Changing a nanobody at its interface with CcdB

CcdB is a bacterial toxin that poisons DNA gyrase. The site considered here combines a largely hydrophobic patch, a neighbouring glutamate and a loop with exposed backbone.

Target sequence: MARFDVYRNEHAASSKRFPYLLSVQSELLEDLRTCVVIPLGKAATVSGKPMEKLMPAVTLDGDTWVMYTPELAAVPVAILRKRVGNLQDQRHAILGAIDFLFSGI

Starting nanobody: QVQLVESGGGLVQPGGSLRLSCAASGFTLSDSSNYWVRQAPGKGPEWLSHMSLFMGTIKYTDSVKGRFTISRDNAKNTLYLQMNSLKPDDTAVYYCVALDFEEDIYLYWGQGTQVTVSS

A model of the two together, with the target as the first chain:
Amino acid sequence: MARFDVYRNEHAASSKRFPYLLSVQSELLEDLRTCVVIPLGKAATVSGKPMEKLMPAVTLDGDTWVMYTPELAAVPVAILRKRVGNLQDQRHAILGAIDFLFSGI
Amino acid sequence: QVQLVESGGGLVQPGGSLRLSCAASGFTLSDSSNYWVRQAPGKGPEWLSHMSLFMGTIKYTDSVKGRFTISRDNAKNTLYLQMNSLKPDDTAVYYCVALDFEEDIYLYWGQGTQVTVSS
């Protein structure tokens, strides 16, 4: 498991809304039984404040997905089974969204 | 048609308590993810607490953990934030936010309610 690995979401209750899970946990923490993920889903209609920095678009195998950064959660490592890619090359947008969630900058 | 209306803000002394309410209309809160967000003067928004549909979890940021409690009354379609042990640093506009997943994905914001903690 590497930082910014993307997995298929196999949690039936949420997999339709969020087909993929983006791991944002540091590689130095890979011995933990949980992993911090951000779900990826299709674009949202936003009523109110612009959310481009908080919920950026990312590209996975030519398709565009939106990071639902406010849905960030720790999940059991055991559910992260089907790796479909890695978004290391988009890490600045990903880290920017995480910083924005916690600091607003 | 969709609205989130916050209420319960006001002036309170340090150490005091307030309960914020967010009445939703036009959609069902229990079918959405629900959040409390605050924005203090000169600062960016801080996402304090959520009731997430993604993993069915309740989470708090460290600055409010143990002092603030998010809850929801599904019969009234209303979200709450119980705020205890208030500090001057809690002074901000507090927003109710919902991520609704019915047909399309919508992110809704309320108008906000002012909380001022000052002696």

Residues are numbered sequentially along each chain, not by an antibody scheme. All structures and binding outcomes are predictions from a modelled interface, not measurements.

At the start, the binder's CDR1 and CDR2 gathered around target P70 and E71, CDR3 ran along target A44 to S47, and framework W47 lay against target L54, P70 and L101. Each mutant was made from the best design so far and compared with it.

1. The first mutant carried S33->Y and F101->E. In CDR1, S33 had hydrogen-bonded to target E71; in CDR3, F101 had packed against target R17 and F18. The pair was a predicted setback for binding and was dropped. No reliable pose emerged, perhaps because tyrosine crowded a short polar contact or glutamate could not replace the ring's packing.

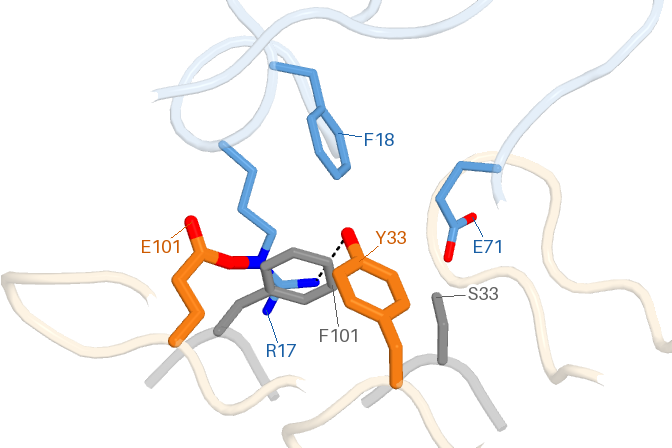
S33->Y and F101->E beside target R17, F18 and E71, with old side chains gray, new ones orange and target residues blue. Each close-up shows one of several predicted models, with close polar atoms joined by dashes; the discussion ignores those that don't recur across predictions.

2. Next came Y35->L, L53->N, F54->I and I105->E. Y35 had touched target P70 and E71, L53 had grazed E71, and I105 had met A44, T45 and Y68. F54, in CDR2, had sat among target S14, F18, L21, V37, P39, E71 and A73. With these applied, contact was expected to weaken, and none was kept. The binder could not be placed confidently; losing two aromatic rings was a plausible cause.

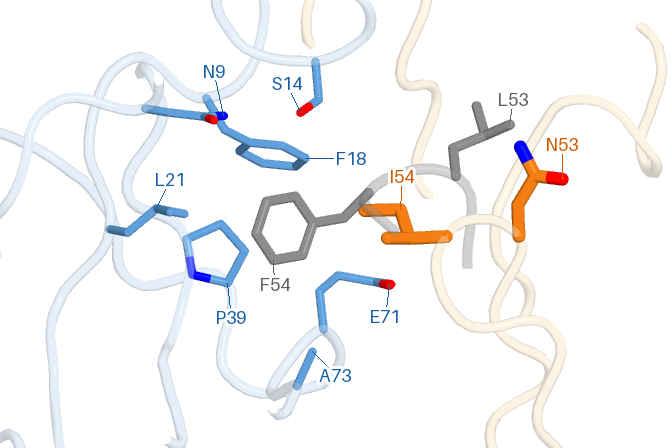
F54->I and L53->N near target F18, L21, P39 and E71.

3. This mutant combined Y35->D, S52->P, Y106->W and Y108->F. Y35 and S52 had hydrogen-bonded to target E71, while Y106 and Y108 had rested on target T45 and S47. Predicted binding diminished, and the set was discarded. With no dependable pose, I could only suspect that aspartate repelled E71 or proline distorted CDR2.

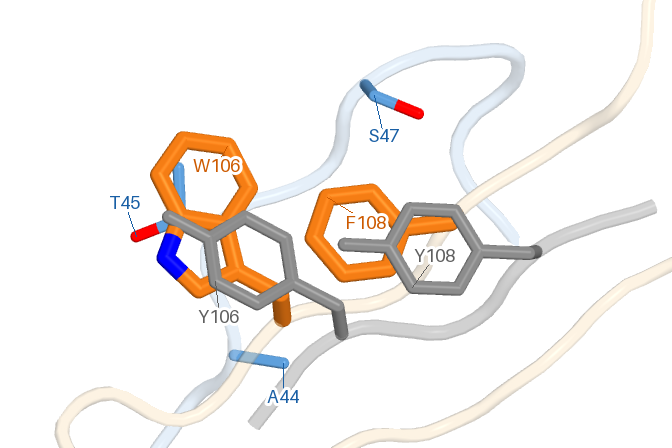
Y106->W and Y108->F beside target A44, T45 and S47.

4. The changes were S52->T, F54->L, L107->A and Y108->D. S52 had bonded to target E71, F54 had filled the hydrophobic patch, and Y108 had touched target S47. L107 had paired its backbone with target T45 and S47 and packed on V46 and M51. The modelled hold loosened, so the starting design stayed. The pose was uncertain, possibly because several side chains shrank at once.

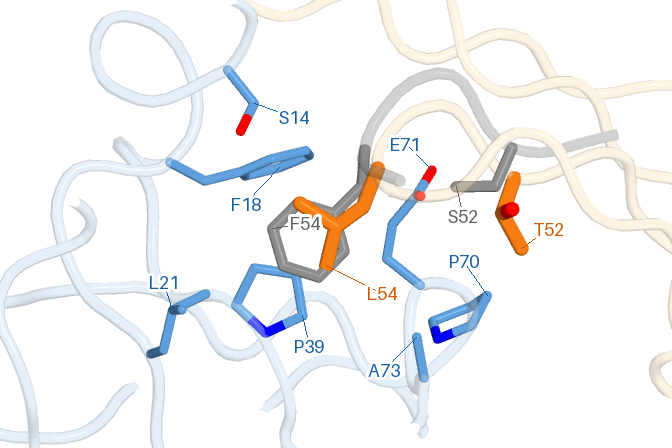
F54->L and S52->T near target F18, L21, P70 and E71.

5. Here T28->S and T57->R, at positions without steady target contact, joined Y106->K and L107->Y, whose original residues had lain along the target loop around T45. The combination was a computed setback and was not retained. No convincing complex formed in the model; tyrosine may have been too bulky beside target V46.

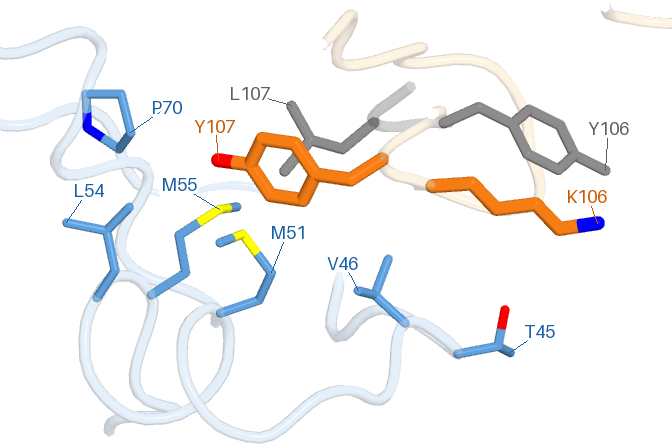
L107->Y and Y106->K near target T45, V46 and M51.

6. S33->Y, F54->N, I105->M and L107->I altered the hydrogen-bond partner of target E71, the ring in the patch and the residues paired with the target loop. Contact was predicted to weaken, and all were dropped. The binder's position was unresolved. Polar asparagine seemed a poor match for target L21 and V37, though it was not tested alone.

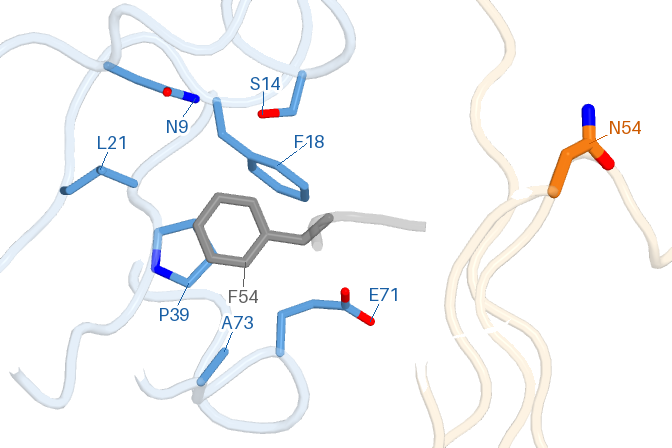
F54->N, laid onto the earlier design's pose, near target F18, L21, P39 and A73.

7. F54->G was paired with Y106->L, replacing the rings that had touched the hydrophobic patch and target T45, respectively. Modelled binding diminished, and neither was kept. No trustworthy pose remained, and glycine, having no side chain, would presumably have left the patch empty.

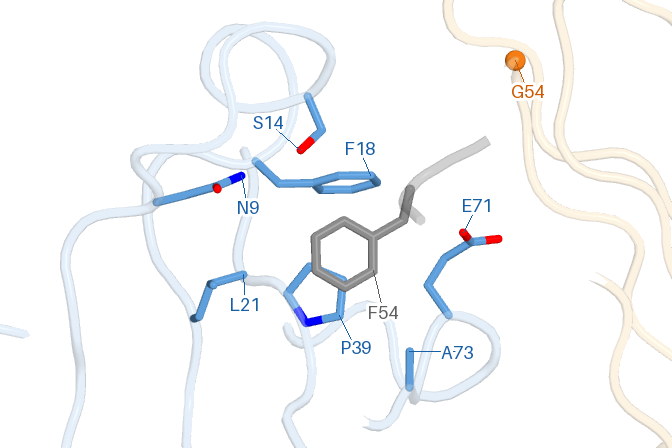
F54->G, laid onto the earlier design's pose, near target F18, L21 and P39.

8. This mutant carried Y35->R, F101->L, L107->H and Y108->S. The old residues had contacted target P70 and E71, R17 and F18, the stretch from T45 to S47, and M51. The hold was expected to loosen, and the mutant was set aside. Its placement was doubtful. Arginine might in principle pair with E71, but that could have been outweighed by removing three aromatic side chains.

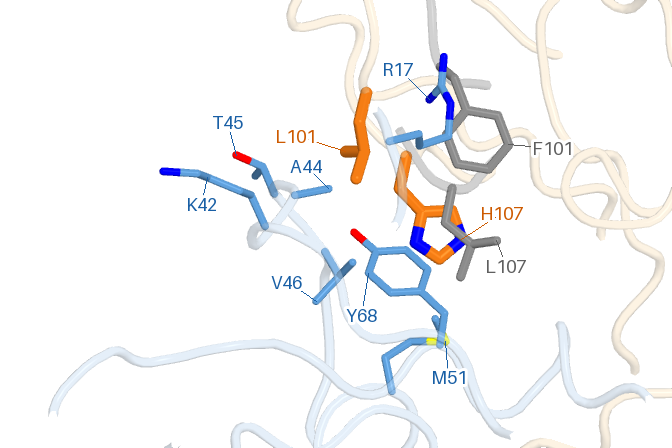
L107->H and F101->L near target R17, T45, V46 and Y68.

9. L53->V, F54->L, L99->W and I105->L were all hydrophobic exchanges. L53 had skimmed target E71 and F54 had occupied the patch; L99 and I105 had both packed on target Y68. They were a predicted setback and were discarded. The model settled on no clear pose, suggesting that shape mattered as well as hydrophobicity.

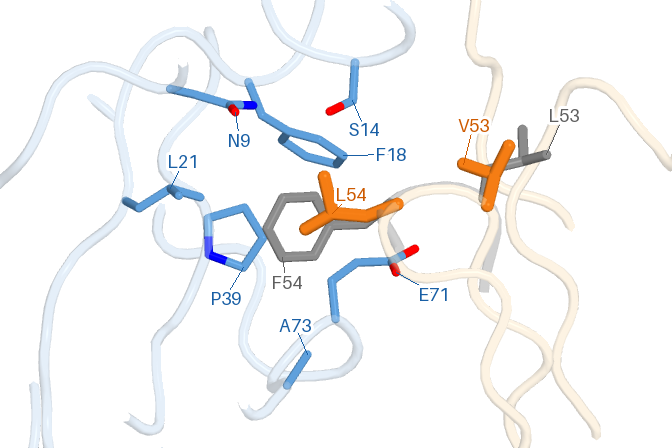
F54->L and L53->V near target F18, L21, E71 and A73.

10. S33->T accompanied Y106->F, L107->I and Y108->R. S33 had bonded to target E71, and the others had followed target T45 to S47. Computed contact weakened, so none carried forward. There was no secure pose to explain why, though branching close to the backbone at 33 or 107 may have fitted poorly.

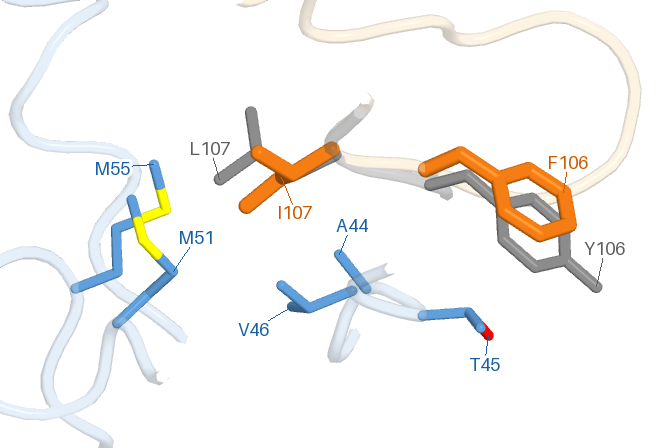
L107->I and Y106->F near target T45, V46 and M51.

11. The changes were S52->D, L99->V, F101->L and L107->G. S52 and L99 had touched target E71, F101 had lain on R17 and F18, and L107 had paired with the target loop. Predicted binding diminished, and the set was dropped. The pose was unreliable; aspartate could have repelled E71, and glycine could have made CDR3 too flexible.

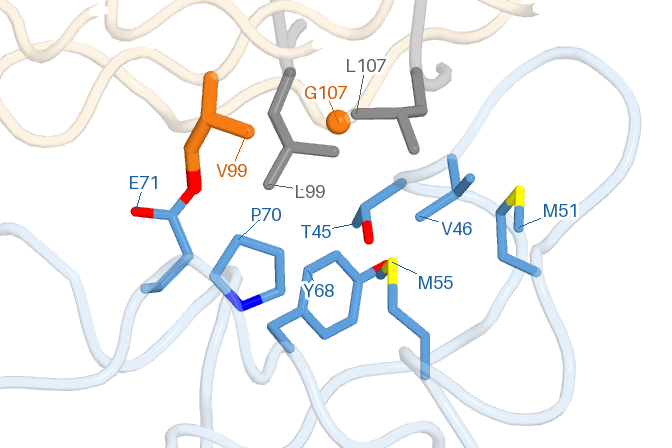
L107->G and L99->V near target T45, V46, Y68 and E71.

12. Y35->W replaced a residue touching target P70 and E71, and E103->Y one with no steady contact. The modelled hold loosened, and both were abandoned. No confident placement was found. The larger ring at 35 was the more obvious suspect, although an indirect effect of 103 could not be excluded.

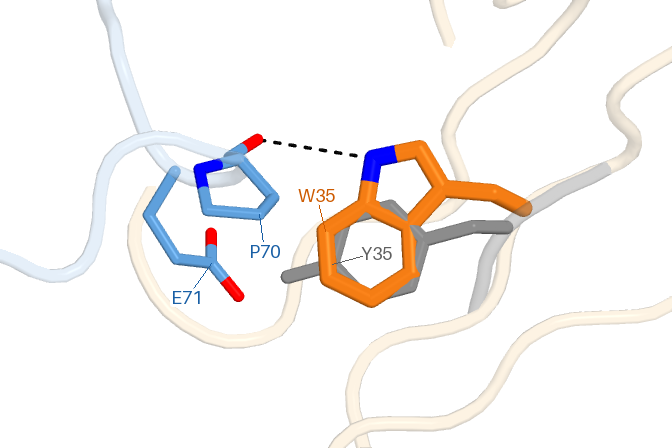
Y35->W beside target P70 and E71.

13. S33->Y and S52->N replaced two serines that had hydrogen-bonded to target E71. This was a computed setback for binding and was not kept. The complex was poorly defined. Both new residues can donate hydrogen bonds, so their extra size seemed the likelier problem.

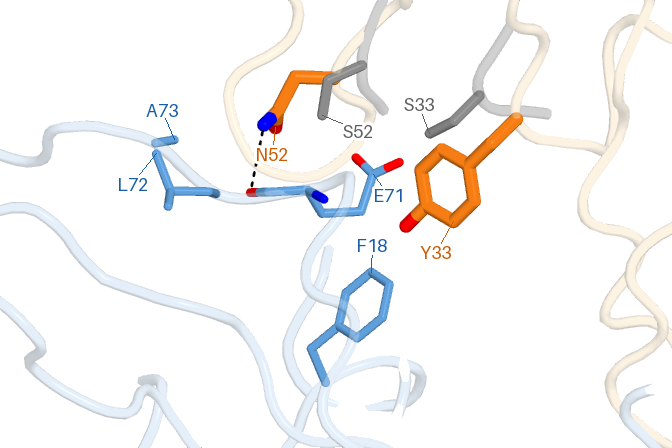
S52->N and S33->Y near target F18, E71, L72 and A73.

14. F54->L and L99->V trimmed the ring in the patch and the side chain against target Y68 and E71. Contact was expected to weaken, and the pair was dropped. No credible pose resulted, perhaps because the smaller side chains left gaps.

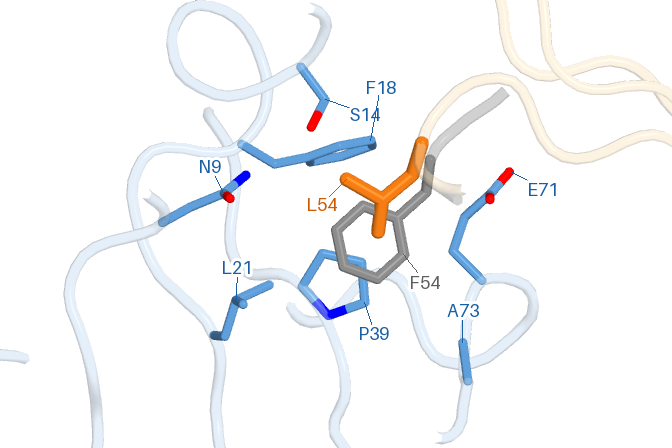
F54->L near target F18, L21, P39 and A73.

15. Y35->V and L99->W changed residues that had flanked target E71 and touched P70 and Y68, respectively. Predicted binding diminished, leaving the starting design as the best so far. The binding arrangement was unclear; added bulk at 99 apparently did not make up for the ring removed at 35.

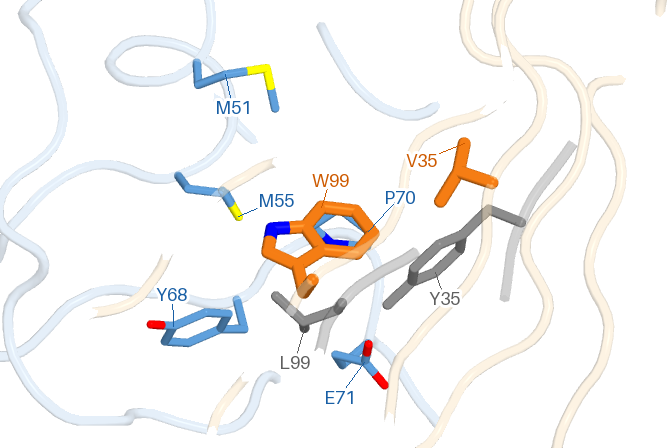
L99->W and Y35->V near target M55, Y68, P70 and E71.

16. I105->P and L107->E changed the CDR3 residues whose backbones had paired with target T45 and S47. Their side chains had packed on target A44 and Y68, and on V46 and M51. The predicted hold tightened, and both changes were carried forward. The backbone pairing survived: P105 packed on target K42 and A44, while E107 kept V46, left M51 and made a further bond from its backbone to S47. The binder's framework gained contacts with target K49 and M51 but lost F100, and binder Y35 and L99 let go of E71. Proline may have stiffened CDR3 in a useful shape, and glutamate may have suited the lysine-bearing target loop, but their effects could not be separated.

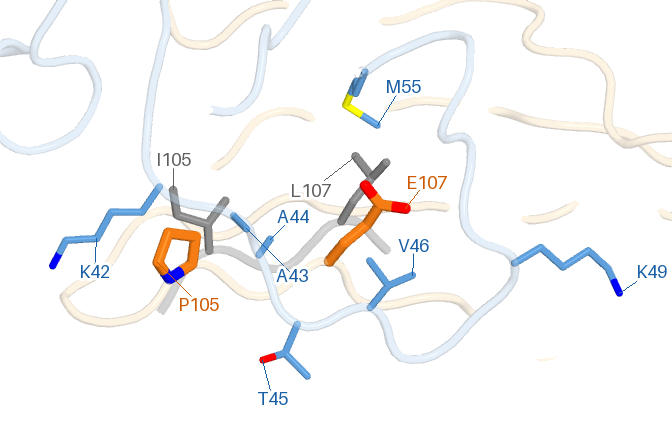
L107->E and I105->P along target K42, A44, T45 and V46.

17. The next changes were Y35->F, S52->G, E102->S and Y106->R. By now Y35 only brushed target M55, S52 still bonded to E71, E102 had no steady contact, and Y106 packed on target T45 and S47. Together they were a large predicted improvement for binding, and all were kept. F35 packed on target M55 and P70, G52 and R106 made only glancing contacts, and S102 made no steady ones. Binder W47, H50 and L99 gained packing on target F100, E71 and M55, respectively, while the framework contacts gained in the previous mutant disappeared. Removing an unused hydroxyl at 35 and making room at 52 may have allowed closer seating, though no change was isolated.

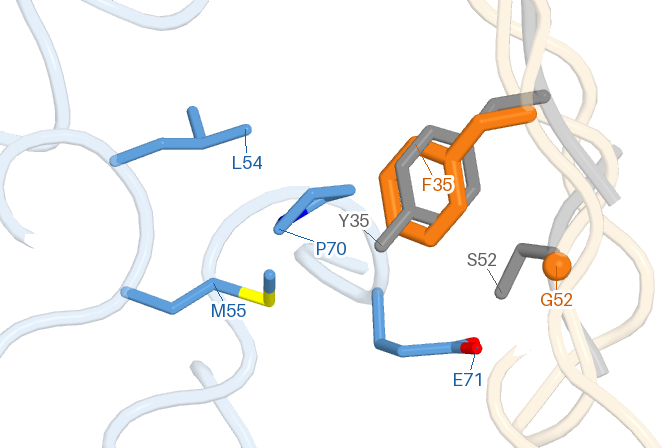
Y35->F and S52->G near target L54, M55, P70 and E71.

18. T28->S and N34->L altered CDR1 residues with no steady target contact. With these applied, contact was predicted to strengthen, and both were retained. Neither new residue touched the target steadily. Binder H50 gained a hydrogen bond to target E71, while binder D62 lost a backbone bond with target F102. The contacts did not clearly explain the gain, which may have come from a shift in CDR1.

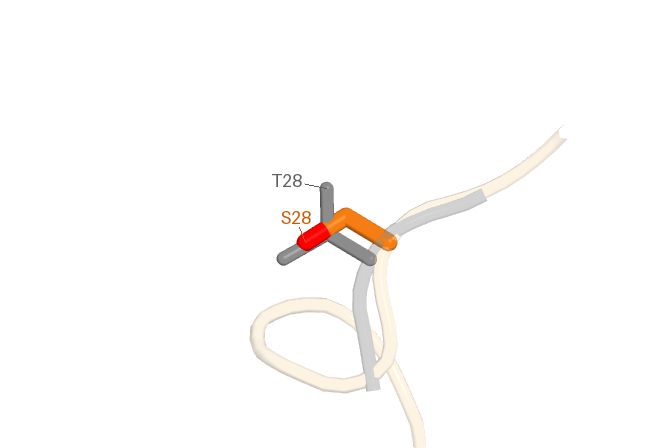
T28->S, with no target residue close enough to be drawn.

19. F54->V and K59->Y both fell in CDR2. F54 had filled the patch, now reaching target V75 too, and K59 had hydrogen-bonded to the backbone of target P70 and L72. Predicted binding diminished sharply, and neither change was kept. No reliable pose remained. Valine probably underfilled the patch, and tyrosine may have been unable to reproduce the lysine's bonds.

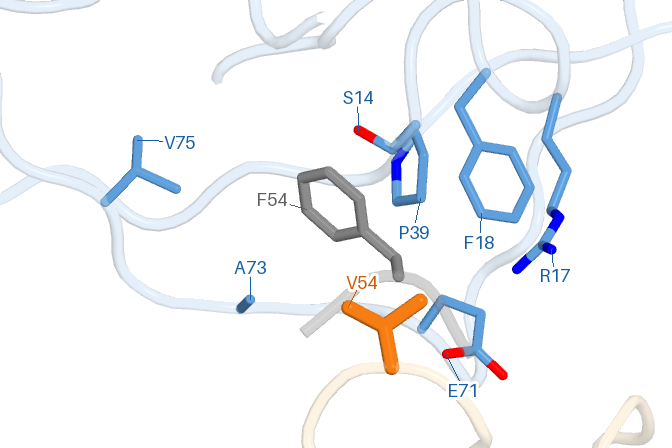
F54->V near target F18, P39, E71, A73 and V75.

The best design overall was mutant 18, carrying T28->S, N34->L, Y35->F, S52->G, E102->S, I105->P, Y106->R and L107->E. It had a confidently modelled interface and was predicted to bind far better than the start.

Final sequence: QVQLVESGGGLVQPGGSLRLSCAASGFSLSDSSLFWVRQAPGKGPEWLSHMGLFMGTIKYTDSVKGRFTISRDNAKNTLYLQMNSLKPDDTAVYYCVALDFSEDPREYWGQGTQVTVSS

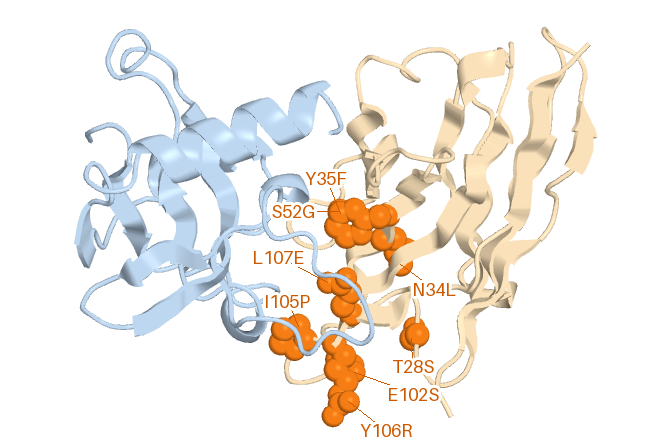
The final complex, with the target pale blue, the binder pale orange and side chains that differ from the start as orange spheres.

The predictions favored phenylalanine at binder 54, filling the patch around target F18, L21, V37, P39 and A73. Every mutant replacing it fared worse, although each carried other changes. Around target E71, they favored the hydrogen-bond donors S33 and H50 and minimal bulk at 52, with K59 bonding to the nearby target backbone. Binder F35, W47 and L99 supplied hydrophobic packing across target L54, M55, Y68, P70, F100 and L101, and binder F101 covered target R17 and F18.

Along target T45 to S47, the predictions favored preserved backbone bonding, with proline at binder 105 and glutamate at 107. At the edges, binder D31 and D104 formed salt bridges with target R17 and K42. They argued against smaller or polar residues at 54, larger ones at 33 or 52, resizing L99, losing the rings at 35 or 101, and acidic side chains beside target E71, with the caution that each was seen only in combination.